Q: The target is a DUF1643 domain-containing protein from Pseudomonadota, possibly just one domain of it: MADRITRRHSDGGRRSTAVFSRCGVYRYALTREWGQGRRIAFVMLNPSVADHRRNDPTIARCESRARDLGATGYRIVNLFAFRATYPQELRGAADPVGPGNDATIRRAAAWADLVICAWGADGALLDRGAEVARMLRRDGYRLCHFGLTKNGAPRHPLYLPRALQPSFWD

The starting design is a 64-residue minibinder: LTERAQRLSPRQKKLLREFKREFLGAARKGASLIDLIYIAAKYYRQAVPDLQLEIMDVFEPVTA

The two are predicted to dock like this:
């Protein structure tokens, strides 16, 4: 927690905040807001290593869905805060979750009006998806998803229809 | 009131009444599915487990 850096950016009425570890290995949260309305927390698998200078297709899709769902802000948090391009890199990391990441996820859920899980099948690694879902349900949140894989994991939003509405998870 | 709802505390019974008023009222006015989801989520996080079940029992038939 103490070794975190917050980076901020504003343009065109959109304010952005990203929280990284000082060493750059982890990205704990990315928040974007453009009004004082409804807020969505997206719980994803892990952040990409792609930096702020390149479009991240996952972040772009989450933002467009947040706008289509009537939100004026969203926050992305992750099962694993470790920055990686490919999910198999998580298996090689000593601490893919990252120090204090559970608290970051819980703060995002408390901040949001809806919690949407979309981490995909790889959320089974270390039983992490089930662990986070249990933690948030115990806190009293009703979780949403855009669809489930055949094994019951909440699907990643990339390649899903844009008009797809979220459903309550169970 | 179901048997489960009858066991709720007075505060939780008040929340159930408020939820029904807001949720069913919005549904009658043609609220979108996402608006109904936002309402249910708002009350769900204030609810004890028995009330969470009551909320979902109201939600499901309306949005099915």
């Amino acid at each position: 927690m103490a070794d975190r850096i917050t980076r901020r950016h504003s343009d065109g009425g959109r304010r952005s905040t990203a929280v990284f570890s000082r060493c750059g290995v982890y990205r704990y949260a990315l928040t974007r807001e453009w009004g004082q309305g409804r807020r969505i927390a997206f719980v994803m698998l892990n952040p990409s290593v792609a930096d702020h200078r390149r479009n991240d297709p996952t972040i772009a899709r989450c933002e467009s869905r947040a706008r289509d769902l009537g939100a004026t802000g969203y926050r992305i948090v992750n099962l694993f805060a470790f920055r990686a391009t490919y999910p198999q890199e998580l298996r090689g990391a000593a601490d893919p979750v990252g120090p204090g990441n559970d608290a970051t996820i819980r703060r995002a859920a408390a901040w949001a009006d809806l919690v949407i899980c979309a981490w995909g099948a790889d959320g089974a690694l270390l039983d992490r998806g089930a662990e986070v879902a249990r933690m948030l349900r115990r806190d009293g949140y009703r979780l949403c998803h855009f669809g489930l894989t055949k094994n019951g994991a909440p699907r990643h939003p990339l390649y899903l229809p844009r008009a797809l509405q979220p459903s309550f998870w169970d | 009131l179901t048997e489960r709802a009858q066991r709720l505390s007075p505060r939780q019974k008040k929340l159930l009444r408020e939820f029904k008023r807001e949720f069913l009222g919005a549904a009658r006015k043609g609220a979108s599915l996402i608006d109904l989801i936002y309402i249910a989520a708002k009350y769900y996080r204030q609810a004890v487990p028995d009330l969470q079940l009551e909320i979902m029992d109201v939600f499901e038939p309306v949005t099915a």

Where do they meet?

A: Binder helices 3 and 4 lie against a patch of the target that includes nonpolar L69, L114, P166 and F168, along with R38, D113, Y141 and R142. Every structure and effect on binding here is a computed guess, presumably reasonable, and none is a measurement.

Q: What does the binder replacement I34->L do?

A: It is predicted to destabilize the complex severely. In helix 3, I34 rests against target L69 and P166, whereas the leucine design has no reliable placement. The two side chains are equal in size, so branching may matter. The starting design remains the parent sequence, the best so far, on which each replacement is made.

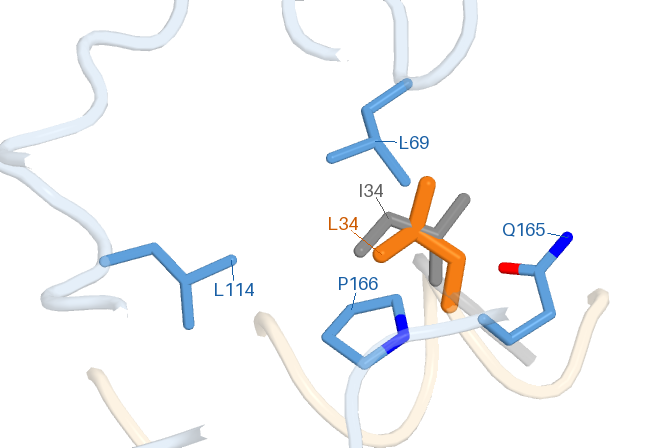
Binder I34->L near target L69, L114, Q165 and P166, with the old side chain gray, the new one orange and target residues blue. The close-ups each come from a single predicted structure, whose polar contacts are dashed; the description keeps to bonds found in a majority of the models.

Q: And A41->P, in the same helix?

A: This is expected to hurt badly, and it is dropped. A41 sits against target F168, and with proline no convincing complex forms. Proline lacks the backbone NH needed for helical hydrogen bonding, so it may distort the helix or fit poorly in a tight space.

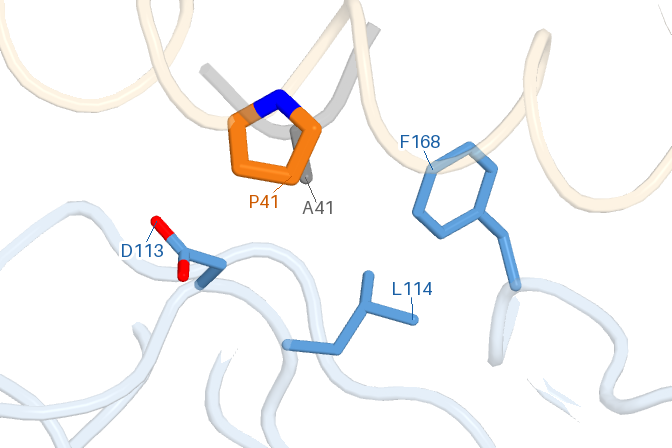
Binder A41->P, overlaid on the parent's pose, with target D113, L114 and F168.

Q: How does Y38->D fare?

A: It is predicted to weaken binding greatly, so tyrosine stays. Binder Y38 lies against target R38, D113 and L114 and hydrogen-bonds to the backbone of L69. With aspartate the binder docks differently, the new side chain forming salt bridges with target R61 and R162. A short, charged group probably cannot stand in for the ring.

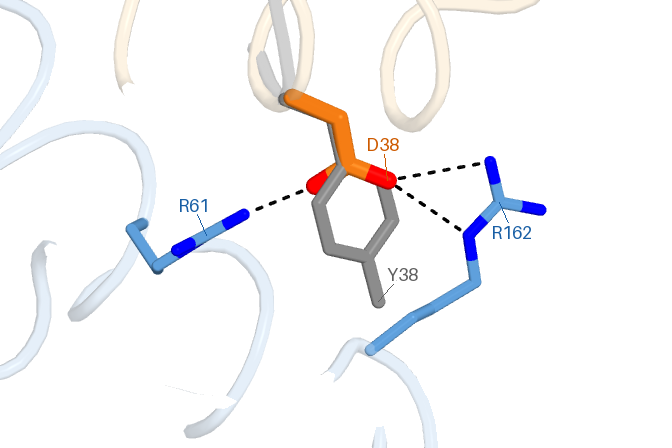
Binder Y38->D with target R61 and R162.

Q: What about R45->H?

A: That replacement is predicted to be very damaging and is not kept. From helix 3, R45 hydrogen-bonds to the backbone of target A112 and D113 and leans on D113 and Y141. Histidine leaves the binder's position uncertain, plausibly because it lacks arginine's reach and multiple hydrogen-bond donors.

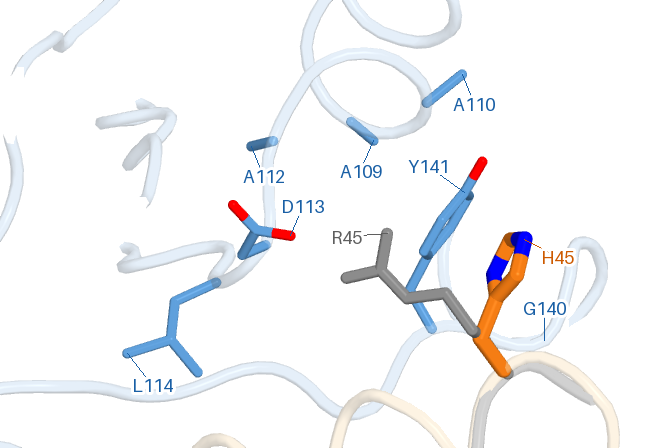
Binder R45->H, overlaid on the parent's pose, with target residues including A112, D113 and Y141.

Q: What happens with D35->E?

A: The complex is predicted to be strongly destabilized, so the parent sequence stands. D35, in helix 3, forms a salt bridge with target R38, while glutamate touches target P87 in a different binding arrangement. The charge is unchanged, which suggests that side-chain length matters.

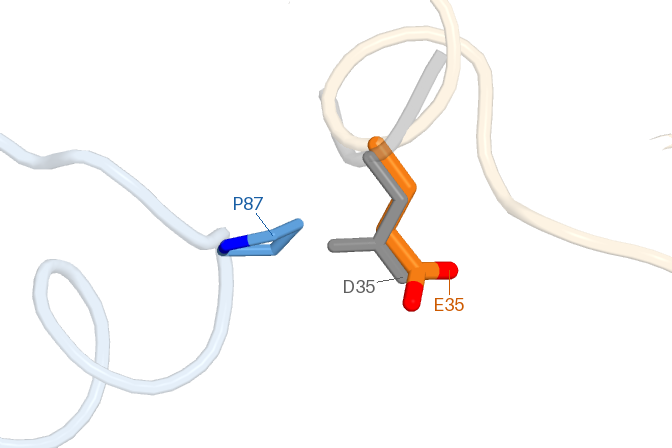
Binder D35->E with target P87.

Q: And K20->L, in helix 2?

A: It is predicted to strengthen binding, and it enters the parent sequence. Neither lysine nor leucine touches the target consistently, so contacts do not explain the gain. Leucine favors helices and might steady the binder's own fold.

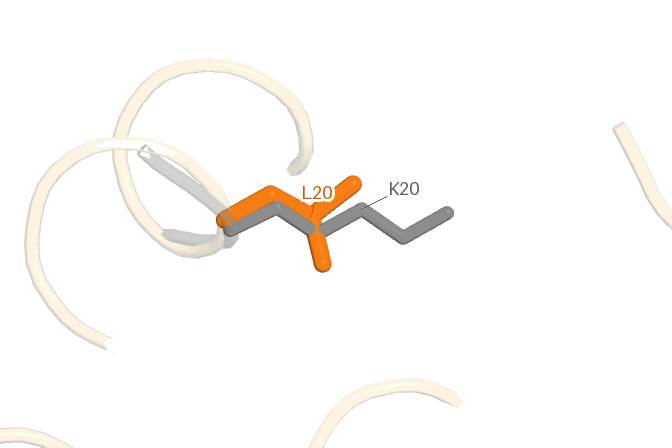
Binder K20->L, with no target residue close enough to draw.

Q: What comes of L33->V?

A: It is predicted to be tolerated, with essentially no change. L33, in helix 3, touches target Q165, whereas the shorter valine has no lasting partner, so that contact seems dispensable. The parent sequence keeps leucine.

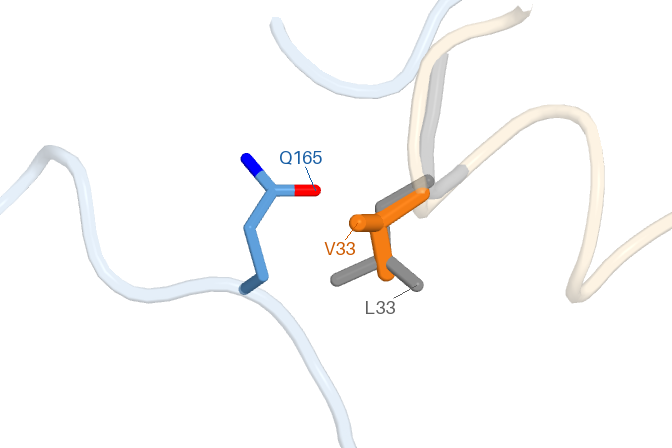
Binder L33->V with target Q165.

Q: How about M56->D, in helix 4?

A: Binding is predicted to weaken sharply, and methionine is retained. M56 nestles against target R142 and F168, but the aspartate design cannot be placed with confidence. Although an acid could in principle pair with arginine, losing nonpolar contact and putting a charge beside F168 probably costs more.

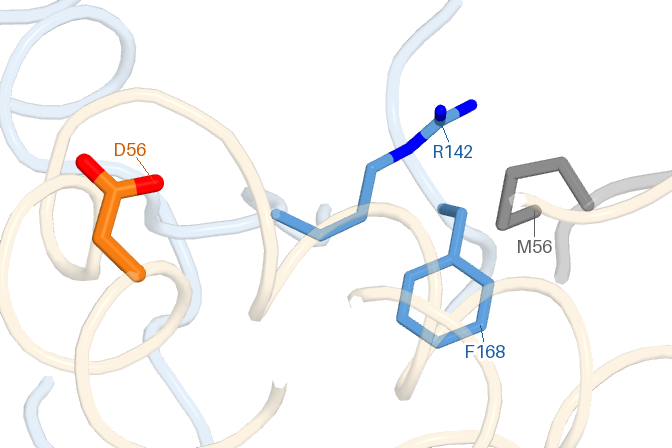
Binder M56->D, overlaid on the parent's pose, with target R142 and F168.

Q: What does L16->Y do?

A: It is expected to help, and it joins L20 in the parent sequence. This helix 2 position has no persistent target contact before or after, so the interface offers no explanation.

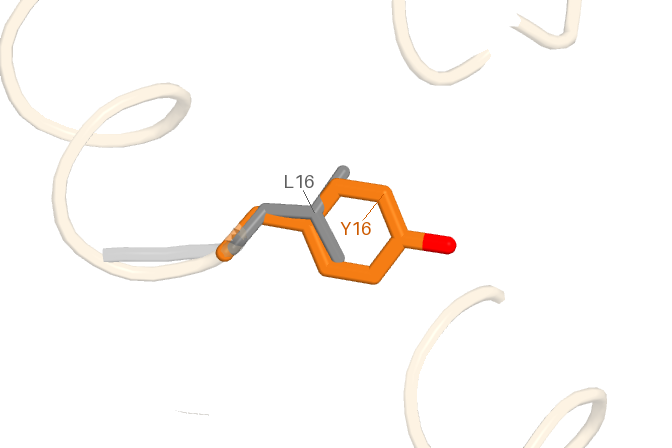
Binder L16->Y, with no target residue close enough to draw.

Q: And Y38->F?

A: This is predicted to stabilize the complex and is carried forward. Removing the hydroxyl gives up the hydrogen bond to the backbone of target L69, but the ring still meets target R38, D113 and L114 and now also touches I40. Elsewhere, binder L33 loses contact with target Q165. Nonpolar packing seems to be worth more here than the hydrogen bond.

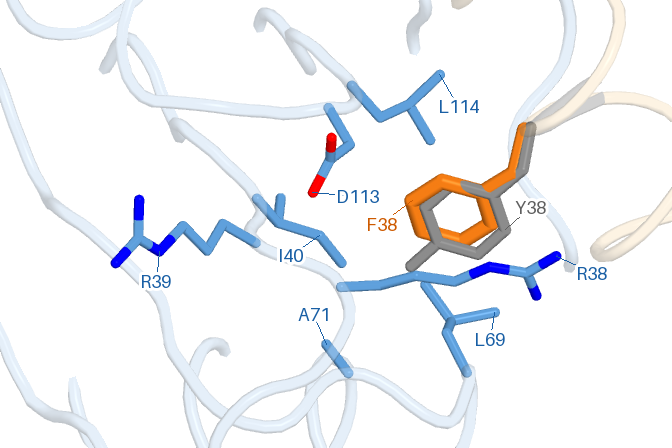
Binder Y38->F with target residues including R38, I40, L69, D113 and L114.

Q: How does I34->L fare in this parent sequence?

A: It is predicted to weaken binding, though less drastically than before, so isoleucine stays. Leucine keeps the contacts with target L69 and P166, but binder I37 no longer reaches P166. Both leucine designs suggest that isoleucine's shape seats the helix better, with the penalty depending on the rest of the sequence.

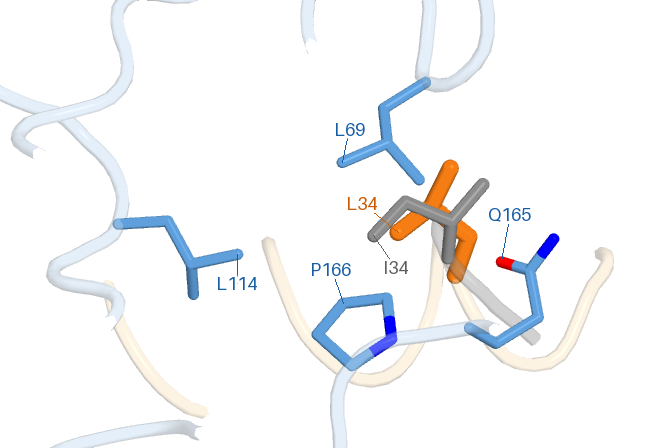
Binder I34->L with target L69, L114, Q165 and P166.

Q: What about F38->N?

A: Asparagine is expected to hurt a great deal and is discarded. Phenylalanine covers target R38, I40, D113 and L114, and without it no dependable binding arrangement emerges. Taken with the aspartate design, this suggests that a small polar side chain suits the spot poorly, charged or not.

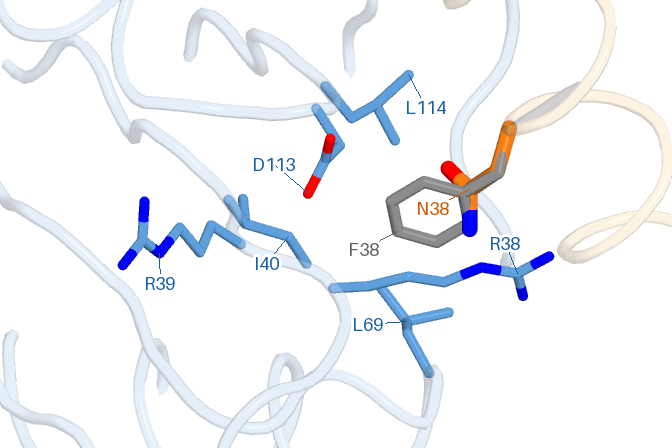
Binder F38->N, overlaid on the parent's pose, with target residues including R38, I40, D113 and L114.

Q: What happens with F59->M?

A: It is predicted to destabilize the complex, leaving the parent sequence as it is. Both side chains reach from helix 4 to target F168, so the partner alone does not explain the difference. A rigid aromatic ring may fit against another ring better than flexible methionine does.

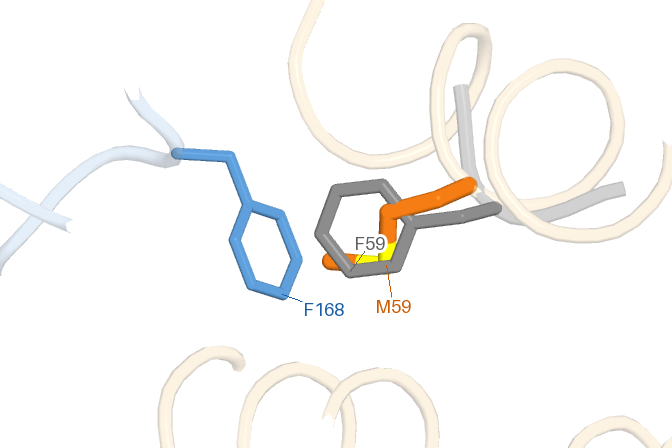
Binder F59->M with target F168.

Q: And A41->R?

A: Arginine is predicted to be highly damaging, so alanine remains. Where A41 fits against target F168, the arginine design has no trustworthy docking position. With proline also faring poorly, a reasonable inference is that this position needs a small residue comfortable in a helix.

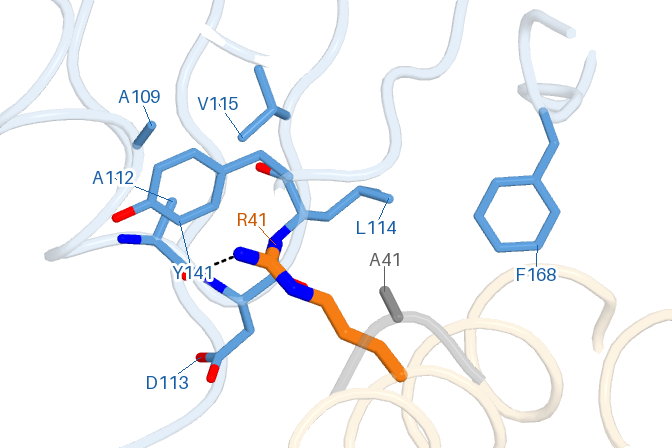
Binder A41->R with target residues including D113, L114, Y141 and F168.

Q: What comes of Q52->F?

A: It is predicted to weaken binding substantially and is not adopted. Q52, in helix 4, only grazes target G140, while phenylalanine lies against target R142. Binder L33 regains target Q165, but binder F59 loses target F168. The new ring may shift helix 4, trading a valuable contact for lesser ones.

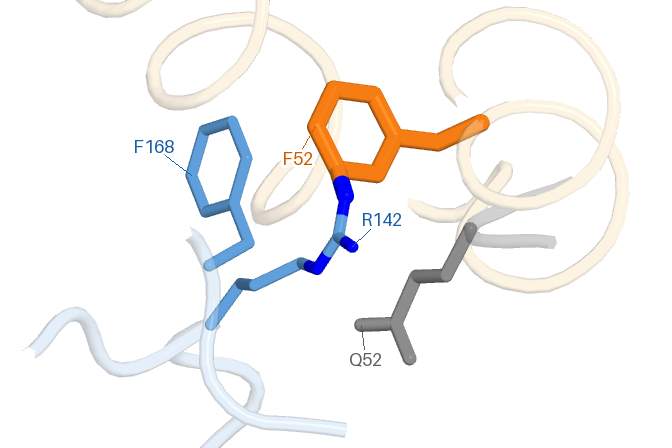
Binder Q52->F with target R142 and F168.

Q: How about S32->P?

A: It is expected neither to help nor to hurt appreciably, and serine stays. Neither residue holds a stable contact with the target. The position lies in a loop, which may accommodate proline more easily than a helix does.

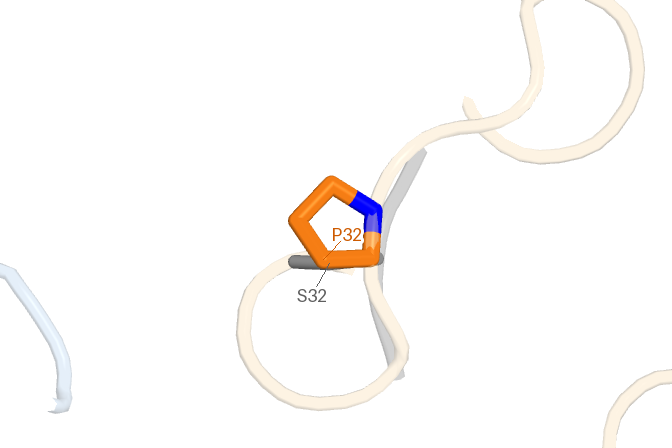
Binder S32->P, with no target residue close enough to draw.

Q: Which design comes out best overall?

A: The one carrying K20->L, L16->Y and Y38->F, which together are predicted to strengthen binding greatly over the start, with a confidently modelled interface. Its sequence is: LTERAQRLSPRQKKLYREFLREFLGAARKGASLIDLIFIAAKYYRQAVPDLQLEIMDVFEPVTA

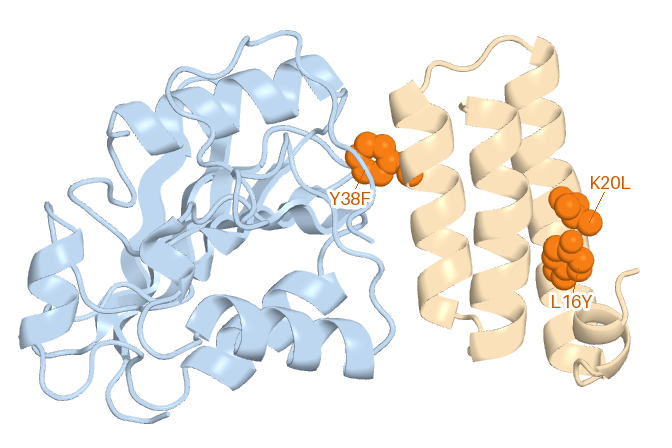
The whole final complex, with the target pale blue, the binder pale orange and the side chains from L16->Y, K20->L and Y38->F as orange spheres.

Q: So what does this target want from a binder?

A: The predictions favor a closely fitted nonpolar face on helix 3. That means isoleucine at 34 against target L69 and P166, I37 against target L114, P166 and F168, and an aromatic ring at 38, preferably phenylalanine, against target R38, I40, D113 and L114. Target F168 is also surrounded by small A40 and A41 and, from helix 4, nonpolar M56 and aromatic F59. Binder Y44 covers target G140, Y141 and R142, though positions 37, 40 and 44 are untested.

Among polar contacts, they favor short, acidic D35 for target R38, and long R45, which in the final design hydrogen-bonds to the backbone of target A109, A110 and A112. Away from the interface, binder Y16 and L20 are predicted to be advantageous.

They disfavor small polar residues at 38, aspartate at 56, proline or arginine at 41, histidine at 45, phenylalanine at 52 and methionine at 59. Even replacements as conservative as I34->L and D35->E are expected to hurt, so side-chain shape appears to matter as well as chemical class.